Changes to a minibinder against a Spo0A domain protein

The target was the sporulation initiation factor Spo0A C-terminal domain-containing protein from Lachnospiraceae.

Target sequence: MHKYQSYERELKKILIHMGITPNYRGYDYIVLAIQLSFENPARLQYVTKELYPVIGKKYRTDWRAVEHSIRVTILRSWESDPTRFEKFLGMRNKEKPSAGKFLAALYAYLLIEFEEEAI

Starting binder: DEEEEEEFTEEEEDLAYKALIRIFILYQKTKGDKETLSFLRQMYDALKSGDPSKFFSTYREAFAKAQ

Computed backbone of the complex, before any changes:
């Protein structure tokens, strides 16, 4: 059974709380990135080879454009309120997180915190 | 104001997330093994607390047992 469908609602709630809204292109990319990671978490290990190109194919763009859109989305959220990264994802960064670290942190939160709630 | 505490360096944070990803992969391979989830939670909590000594000592202990 594909558990991502049970996590998707929570993912979208977290993104909105962090100021990441559906009007940003990076929103769609982040949602798909997490879906792909639930299907195969090894994709998080090789984001430029195994994750971003798959998203790019779906949206008819290249992996660099995907990464850029995610990075811009994270930057805007960070500039608005960097404390939300620690509050919601437990990231204690002094600097804006990379796209890969952000996706890993988001995946970890959903797997650990929501998995317990589902039980 | 606050005492200076050990913090993750950028390199340590990179290693920490790489370690978490390896545990994510193990969790999938074991089809949601409870022991692996408990370990993942311990590592995740250590990362959230911002304590690299705790994170890496926990990871090292688990790696030693897995051998």
């Amino acid at each position: 059974m594909h558990k991502y469908q049970s996590y998707e609602r929570e993912l979208k709630k977290i993104l909105i709380h962090m100021g990441i809204t559906p009007n940003y292109r990076g929103y769609d990319y982040i949602v798909l990135a997490i879906q792909l990671s639930f299907e195969n978490p090894a994709r998080l290990q090789y984001v430029t080879k195994e994750l971003y190109p798959v998203i790019g194919k779906k949206y008819r763009t290249d992996w660099r454009a995907v990464e850029h859109s995610i990075r811009v989305t994270i930057l805007r959220s960070w500039e608005s309120d960097p404390t939300r990264f620690e509050k919601f994802l437990g990231m204690r960064n002094k600097e804006k997180p990379s796209a890969g670290k952000f996706l890993a942190a988001l995946y970890a939160y959903l797997l650990i915190e929501f998995e317990e709630e589902a039980i | 104001d606050e005492e200076e505490e050990e913090e993750f360096t950028e390199e340590e944070e990179d290693l920490a997330y790489k370690a978490l990803i390896r545990i994510f992969i193990l969790y999938q391979k074991t089809k949601g093994d409870k022991e692996t989830l408990s370990f993942l939670r311990q590592m995740y909590d250590a990362l959230k607390s911002g304590d690299p000594s705790k994170f890496f000592s926990t990871y090292r202990e688990a790696f030693a047992k897995a051998q």

All structures and binding effects were computed with a model, not measured.

1. The first mutant changed the binder's glutamate 13 to arginine, tyrosine 27 to tryptophan and arginine 41 to leucine. Glu13 had touched target Asn93 and formed a salt bridge with Lys101, Tyr27 had rested on target Leu111, and Arg41 had paired with target Glu116. Computed binding went down sharply from the starting design, and the binder could not be placed reliably. Losing both salt bridges and putting a positive charge beside Lys101 may have contributed.

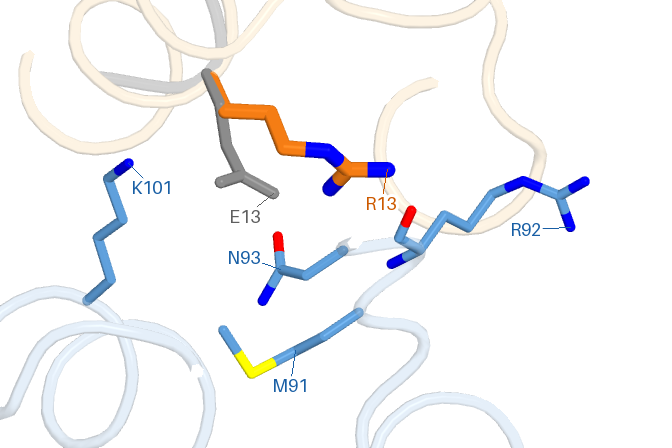
Glutamate 13 to arginine, overlaid on the earlier pose near target Asn93 and Lys101, with the old side chain gray, the new one orange and target residues blue. Throughout, dashed lines are the polar contacts of just the one model drawn; the text follows the consensus of the predictions, so the two can differ.

2. Alanine 16 was changed to phenylalanine, phenylalanine 24 to leucine and lysine 48 to arginine. Binder Ala16 had no stable contact, Phe24 had packed against target Tyr107, Ala108 and Leu111, and Lys48 against target Gly90. The predicted effect was neutral. Leu24 kept Tyr107 and Ala108 but lost Leu111, Arg48 stayed on Gly90, and Phe16 found no partner. A new hydrogen bond from binder Tyr17 to the target's Leu44 backbone may have offset lost packing.

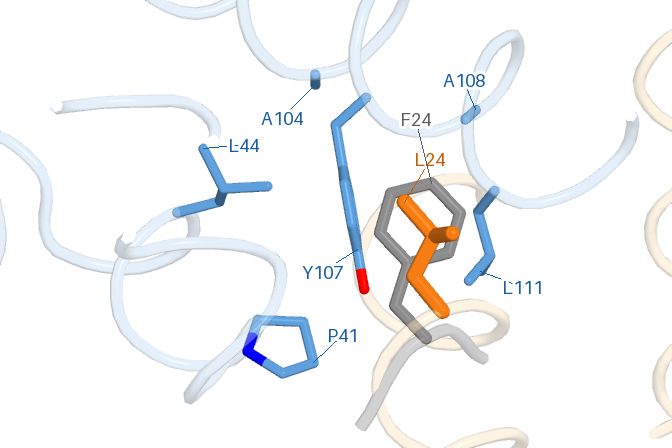
Phenylalanine 24 to leucine, with target Tyr107, Ala108 and Leu111.

3. This mutant combined aspartate 14 to serine, tyrosine 17 to methionine and tyrosine 44 to arginine. Binder Asp14 had paired with target Lys101; Tyr17 had touched target Met91, Lys101, Ala104 and Ala105; and Tyr44 had covered target Ala108, Tyr109 and Ile112. The set was predicted to destabilize the complex severely, and no dependable structure emerged. Arginine probably suited that hydrophobic patch poorly, although the lost salt bridge or Tyr17 ring could have mattered as much.

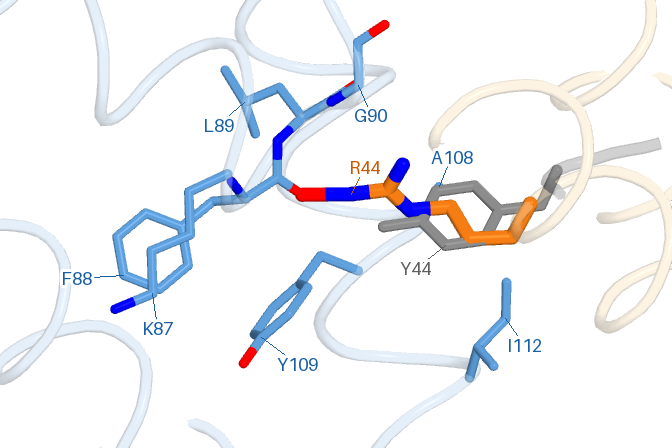
Tyrosine 44 to arginine, with target Ala108, Tyr109 and Ile112.

4. Next came isoleucine 21 to tyrosine, phenylalanine 24 to asparagine and glycine 50 to alanine. Binder Ile21 had sat against target Leu44, Gln45 and Ala104, and Phe24 against Tyr107, Ala108 and Leu111, while the loop residue Gly50 had grazed target Arg92. The predicted effect was strongly negative, leaving the binding mode uncertain. Crowding at position 21 and a polar amide on a nonpolar surface at 24 were plausible causes.

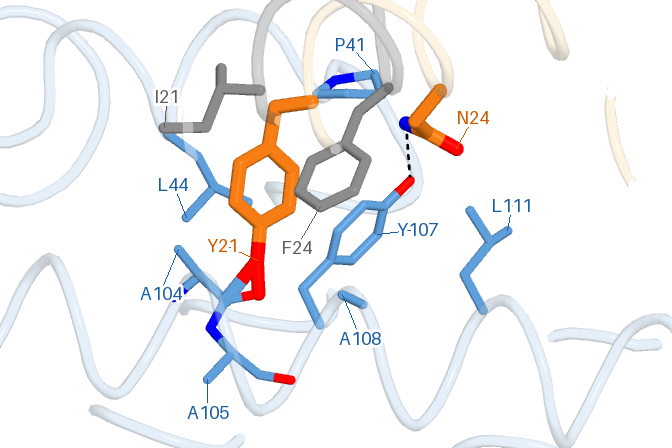
Isoleucine 21 to tyrosine and phenylalanine 24 to asparagine, with target Leu44, Ala104 and Tyr107.

5. Tyrosine 27, which lay against target Leu111 from the binder's first helix, was changed to lysine. Computed binding stayed about level, and the starting design remained the current lead. Lys27 also touched Leu111, suggesting that its aliphatic stem could stand in for the ring.

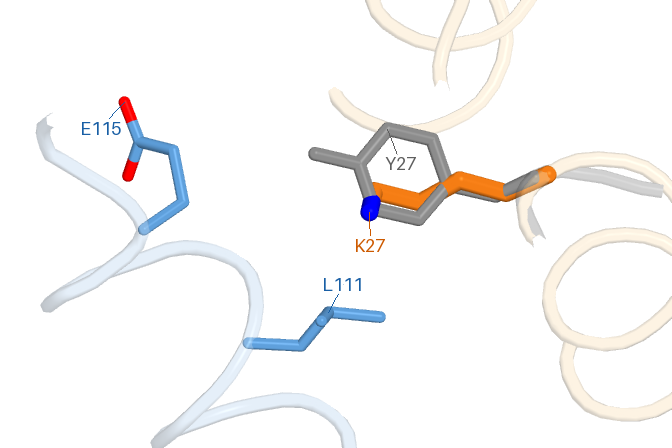
Tyrosine 27 to lysine, with target Leu111 and Glu115.

6. The binder's glutamate 13 was changed to aspartate. Glu13 had packed against target Asn93 and Lys101, forming a salt bridge with the latter. Computed binding went up, and this mutant became the current lead. Asp13 kept the salt bridge without the packing. Elsewhere, binder Tyr44 gained a hydrogen bond to the target's Leu89 backbone, Leu37 reached target Glu115, and Phe24 replaced Tyr17 on target Ala104. The shorter acid may have let the helices settle more favorably while preserving the charge pair.

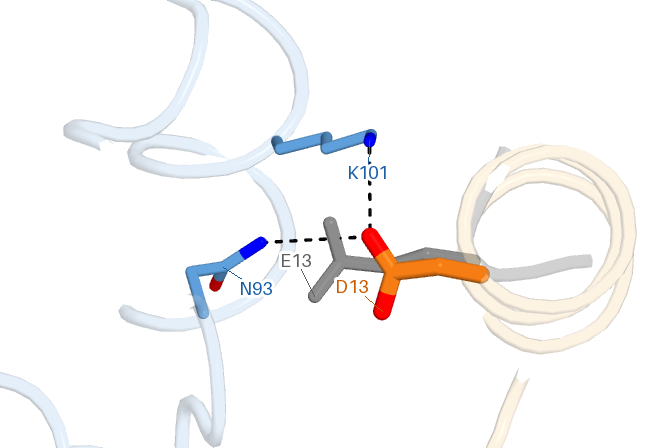
Glutamate 13 to aspartate, with target Asn93 and Lys101.

7. Phenylalanine 24 was changed to methionine, glutamine 28 to histidine and tyrosine 44 to phenylalanine. Binder Phe24 had touched target Pro41, Leu44, Ala104, Tyr107 and Ala108. Gln28 had rested on target Pro41 and hydrogen-bonded to the Glu39 backbone, while Tyr44 had bonded to the target's Leu89 backbone and covered Ala108, Tyr109 and Ile112. The combination was predicted to stabilize the complex and was carried forward. Met24 lay on Ala104, Tyr107, Ala108 and Leu111, His28 preserved the glutamine's contacts, and Phe44 lost the hydrogen bond but added target Ala105. Better nonpolar fit was a likely reason, though no single change could be credited.

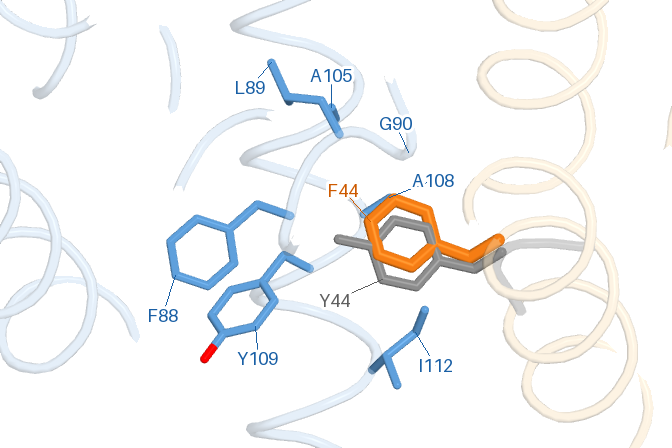
Tyrosine 44 to phenylalanine, with target Leu89, Ala105, Ala108, Tyr109 and Ile112.

8. The changes were isoleucine 25 to phenylalanine, histidine 28 to phenylalanine and serine 49 to tryptophan. Binder Ile25 had touched target Pro41, Ala42 and Gln45, His28 had bonded to the target's Glu39 backbone, and Ser49 had brushed target Arg92. Against the current lead, the predicted effect was negative. Phe25 lost Gln45, Trp49 stayed peripheral, and Phe28 packed against Glu39 and Pro41 without a hydrogen bond. Leaving that backbone without its partner may have been part of the cost.

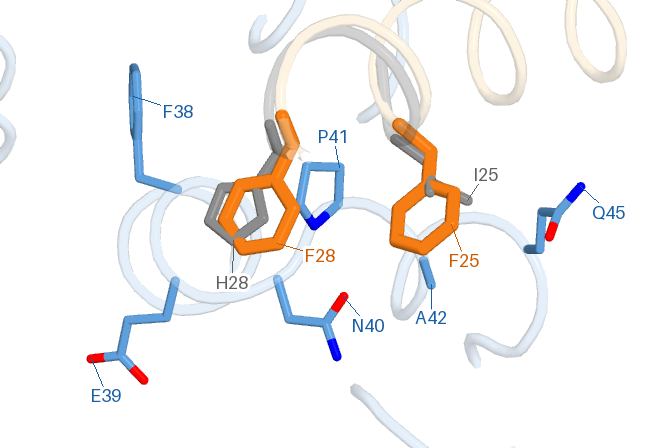
Histidine 28 to phenylalanine and isoleucine 25 to phenylalanine, with target Glu39, Pro41, Ala42 and Gln45.

9. Glutamate 5 was changed to arginine, leucine 37 to isoleucine and phenylalanine 44 to tyrosine. Binder Glu5 had no lasting contact, Leu37 had touched target Glu115, and Phe44 had covered target Ala105, Ala108, Tyr109 and Ile112. Computed binding hardly moved. Arg5 stayed free, Ile37 added target Leu111, and Tyr44 regained the bond to the target's Leu89 backbone while losing Ala105. The ring at position 44 therefore seemed more important than the hydroxyl.

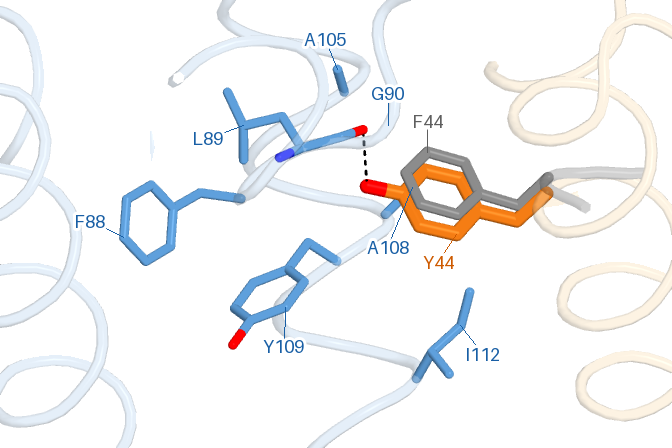
Phenylalanine 44 to tyrosine, with target Leu89, Ala105, Tyr109 and Ile112.

10. In the binder's second helix, leucine 40, which touched target Leu111 and Ile112, was changed to isoleucine. This was predicted neither to stabilize nor to destabilize the complex. Ile40 kept only Ile112, binder Leu37 reached target Glu116, and Met24 left target Ala104. A hydrophobic residue of equal size apparently served equally well.

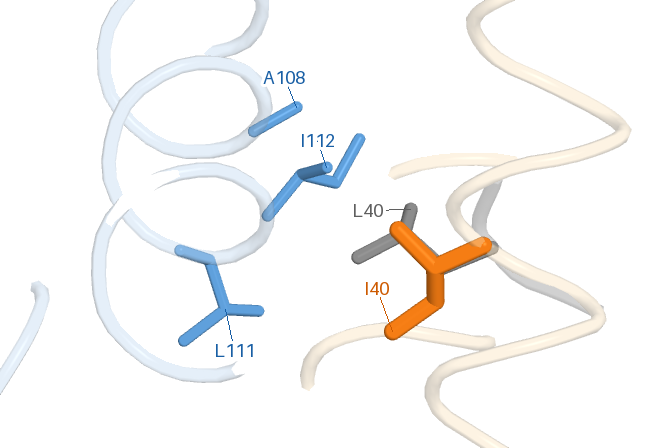
Leucine 40 to isoleucine, with target Ala108, Leu111 and Ile112.

11. The binder's tyrosine 17, then resting on target Met91 and Lys101, was changed to phenylalanine. The predicted effect was negligible. Phe17 held both contacts and added target Ala105, so the hydroxyl appeared dispensable here too.

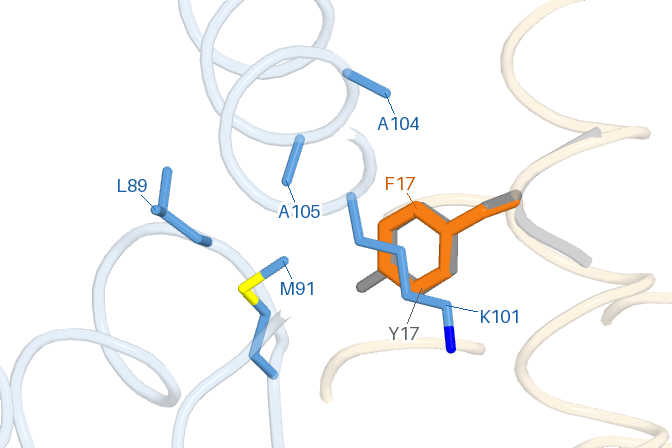
Tyrosine 17 to phenylalanine, with target Met91, Lys101 and Ala105.

12. This mutant joined lysine 34 to methionine, leucine 40 to tyrosine and lysine 48 to asparagine. Binder Lys34 had no regular partner, Leu40 had touched target Leu111 and Ile112, and Lys48 had lain on target Gly90, its backbone hydrogen-bonded to Arg92. Computed binding went down steeply. Met34 grazed target Ile119, Asn48 lost Gly90, and Tyr40 bonded to the target's Ala108 backbone. Binder Tyr17, Leu20 and Met24 lost target Met91, Ala108 and Ala104, respectively, so the bulky tyrosine may have pushed the first helix away despite its own new contacts.

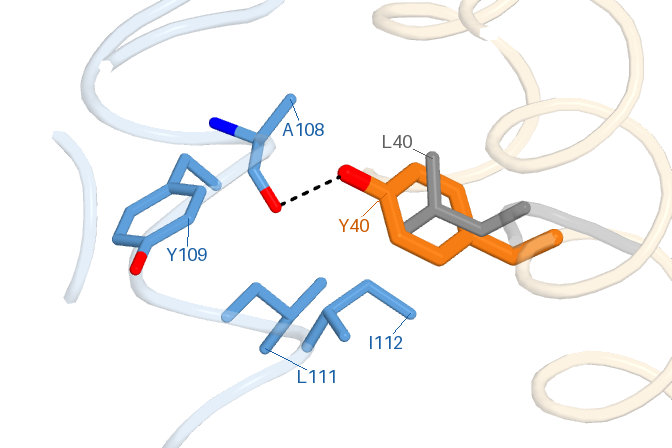
Leucine 40 to tyrosine, with target Ala108, Leu111 and Ile112.

13. Isoleucine 25, the binder residue over target Pro41, Ala42 and Gln45, was changed to valine. Computed binding was essentially unchanged. Val25 gave up Gln45, but binder Ile21 picked it up, possibly compensating for the smaller side chain.

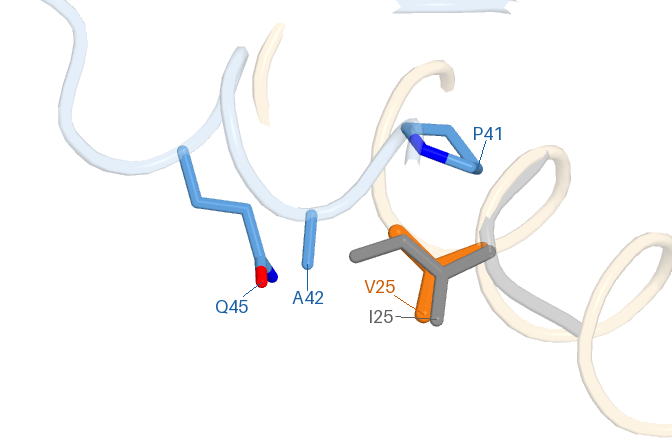
Isoleucine 25 to valine, with target Pro41, Ala42 and Gln45.

14. Isoleucine 21 was changed to tryptophan, isoleucine 25 to valine and lysine 48 to tryptophan. On the target, Ile21 had touched Leu44 and Ala104; Ile25, Pro41, Ala42 and Gln45; and Lys48, Gly90 and Arg92. The mutant was predicted to destabilize the complex greatly. Trp21 left Ala104 and bonded to the Pro41 backbone, Val25 kept only Pro41, and Trp48 spread onto target Lys87 and Leu89. Binder His28 lost its hydrogen bond to target Glu39. Since Val25 alone had been tolerated, one or both tryptophans probably disturbed the fit.

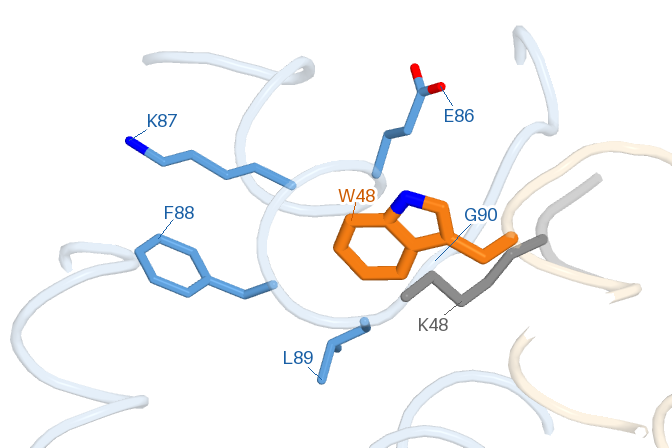
Lysine 48 to tryptophan, with target Lys87, Leu89 and Gly90.

15. The next changes were glutamate 7 to methionine, leucine 37 to isoleucine and serine 49 to aspartate. Binder Glu7 had formed a salt bridge with target Arg92, which Ser49 skimmed, and Leu37 had touched target Glu115. The predicted effect was neutral. Met7 packed against Arg92, Asp49 remained marginal, and Ile37 again added target Leu111. The loop's salt bridge thus looked replaceable.

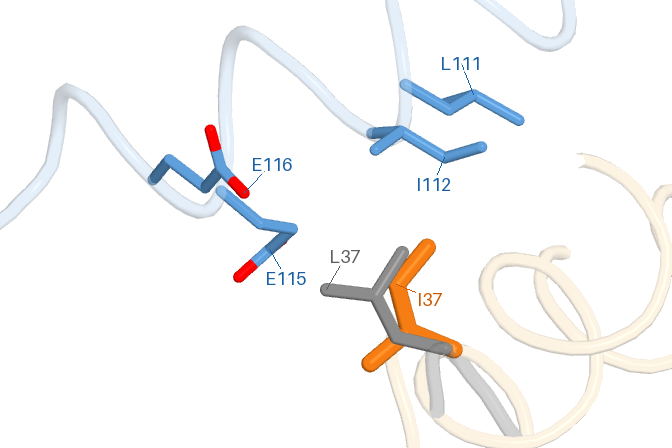
Leucine 37 to isoleucine, with target Leu111 and Glu115.

16. Glutamate 3 was changed to aspartate, leucine 40 to isoleucine and phenylalanine 63 to valine. Of these binder residues, only Leu40 had consistently touched the target, at Leu111 and Ile112; Glu3 lay in a loop and Phe63 in the third helix. The predicted effect was positive, making this the current lead. Ile40 touched only Ile112, and Asp3 and Val63 made no stable contacts. Ile40 alone had been neutral, and the contacts did not explain the gain.

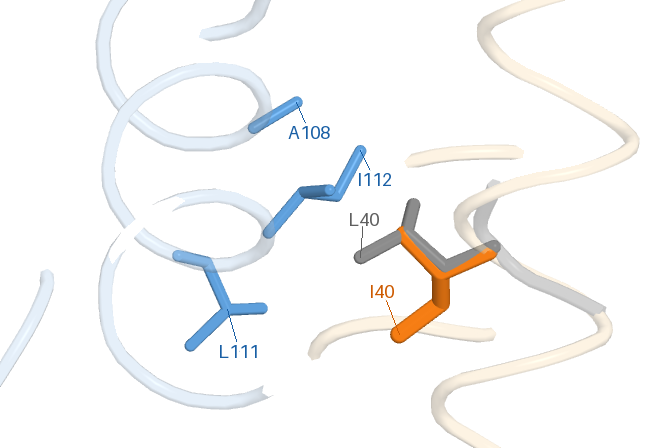
Leucine 40 to isoleucine, beside target Ala108, Leu111 and Ile112.

17. Threonine 30, in the binder's first helix and without a persistent target contact, was changed to serine. Computed binding held steady. Ser30 also stayed off the target, which probably explained the indifference.

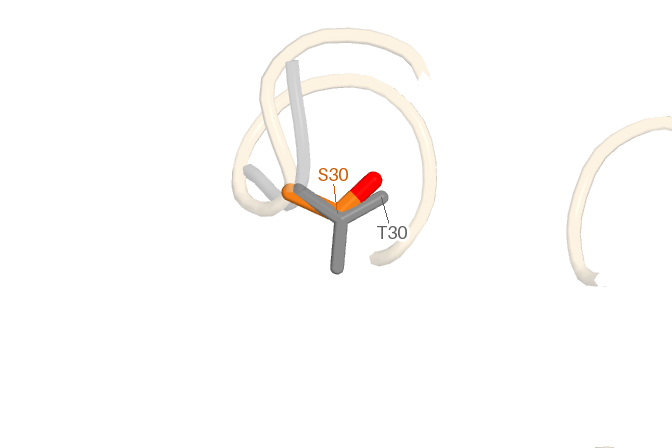
Threonine 30 to serine, with no target residue near enough to draw.

18. Methionine 24 was changed to tryptophan, isoleucine 25 to leucine and leucine 47 to glutamine. Binder Met24 had lain on target Tyr107, Ala108 and Leu111, and Ile25 on target Pro41, Ala42 and Gln45, while Leu47 had just reached target Gly90 and Arg92. Computed binding went far down, with no trustworthy placement of the binder. Tryptophan may have been too large for position 24, though the other changes could not be excluded.

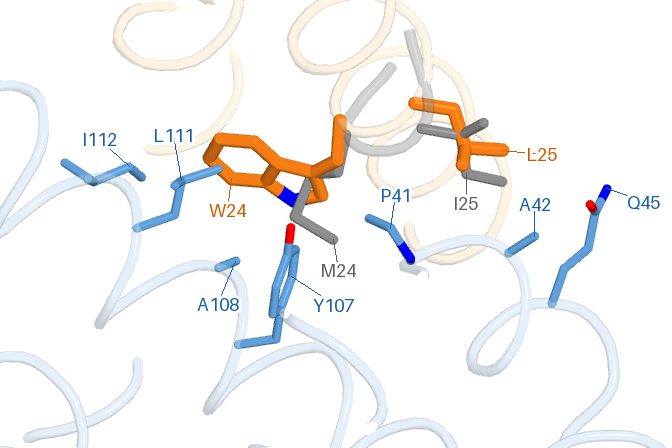
Methionine 24 to tryptophan and isoleucine 25 to leucine, with target Pro41, Gln45, Tyr107 and Leu111.

Mutant 16 was the best design overall, with computed binding far above the start. It carried Asp13 from mutant 6, Met24, His28 and Phe44 from mutant 7, and its own Asp3, Ile40 and Val63.

Final binder: DEDEEEEFTEEEDDLAYKALIRIMILYHKTKGDKETLSFIRQMFDALKSGDPSKFFSTYREAVAKAQ

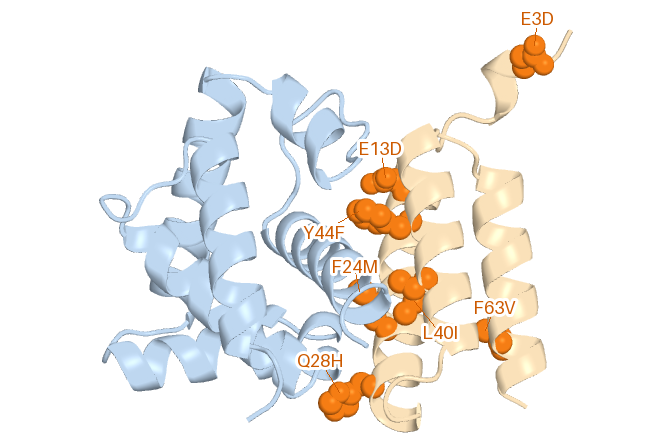
The final complex, with the target pale blue, the binder pale orange and side chains that differ from the start as orange spheres.

The predictions favored a hydrophobic binder face against the target helix running through Ala104 to Ile112. On the binder, that meant phenylalanine or tyrosine at 17 and 44, leucine or isoleucine at 37 and 40, and methionine at 24, where phenylalanine and leucine also served. Binder Ile21, with isoleucine or valine at 25, covered the neighboring target patch from Pro41 to Gln45.

Around this core, the favored designs paired binder Asp13 and Asp14 with target Lys101, and binder Arg41 with target Glu116. They also placed histidine or glutamine at 28 to hydrogen-bond to the target's Glu39 backbone, and a long basic residue at 48 over target Gly90. Only Asp13 raised computed binding as an isolated change. The predictions argued against large aromatics at 21 and 40, tryptophan or asparagine at 24, arginine at 44, and removing the partners of target Lys101, Glu116 or Glu39, although each warning came from mutants with several changes.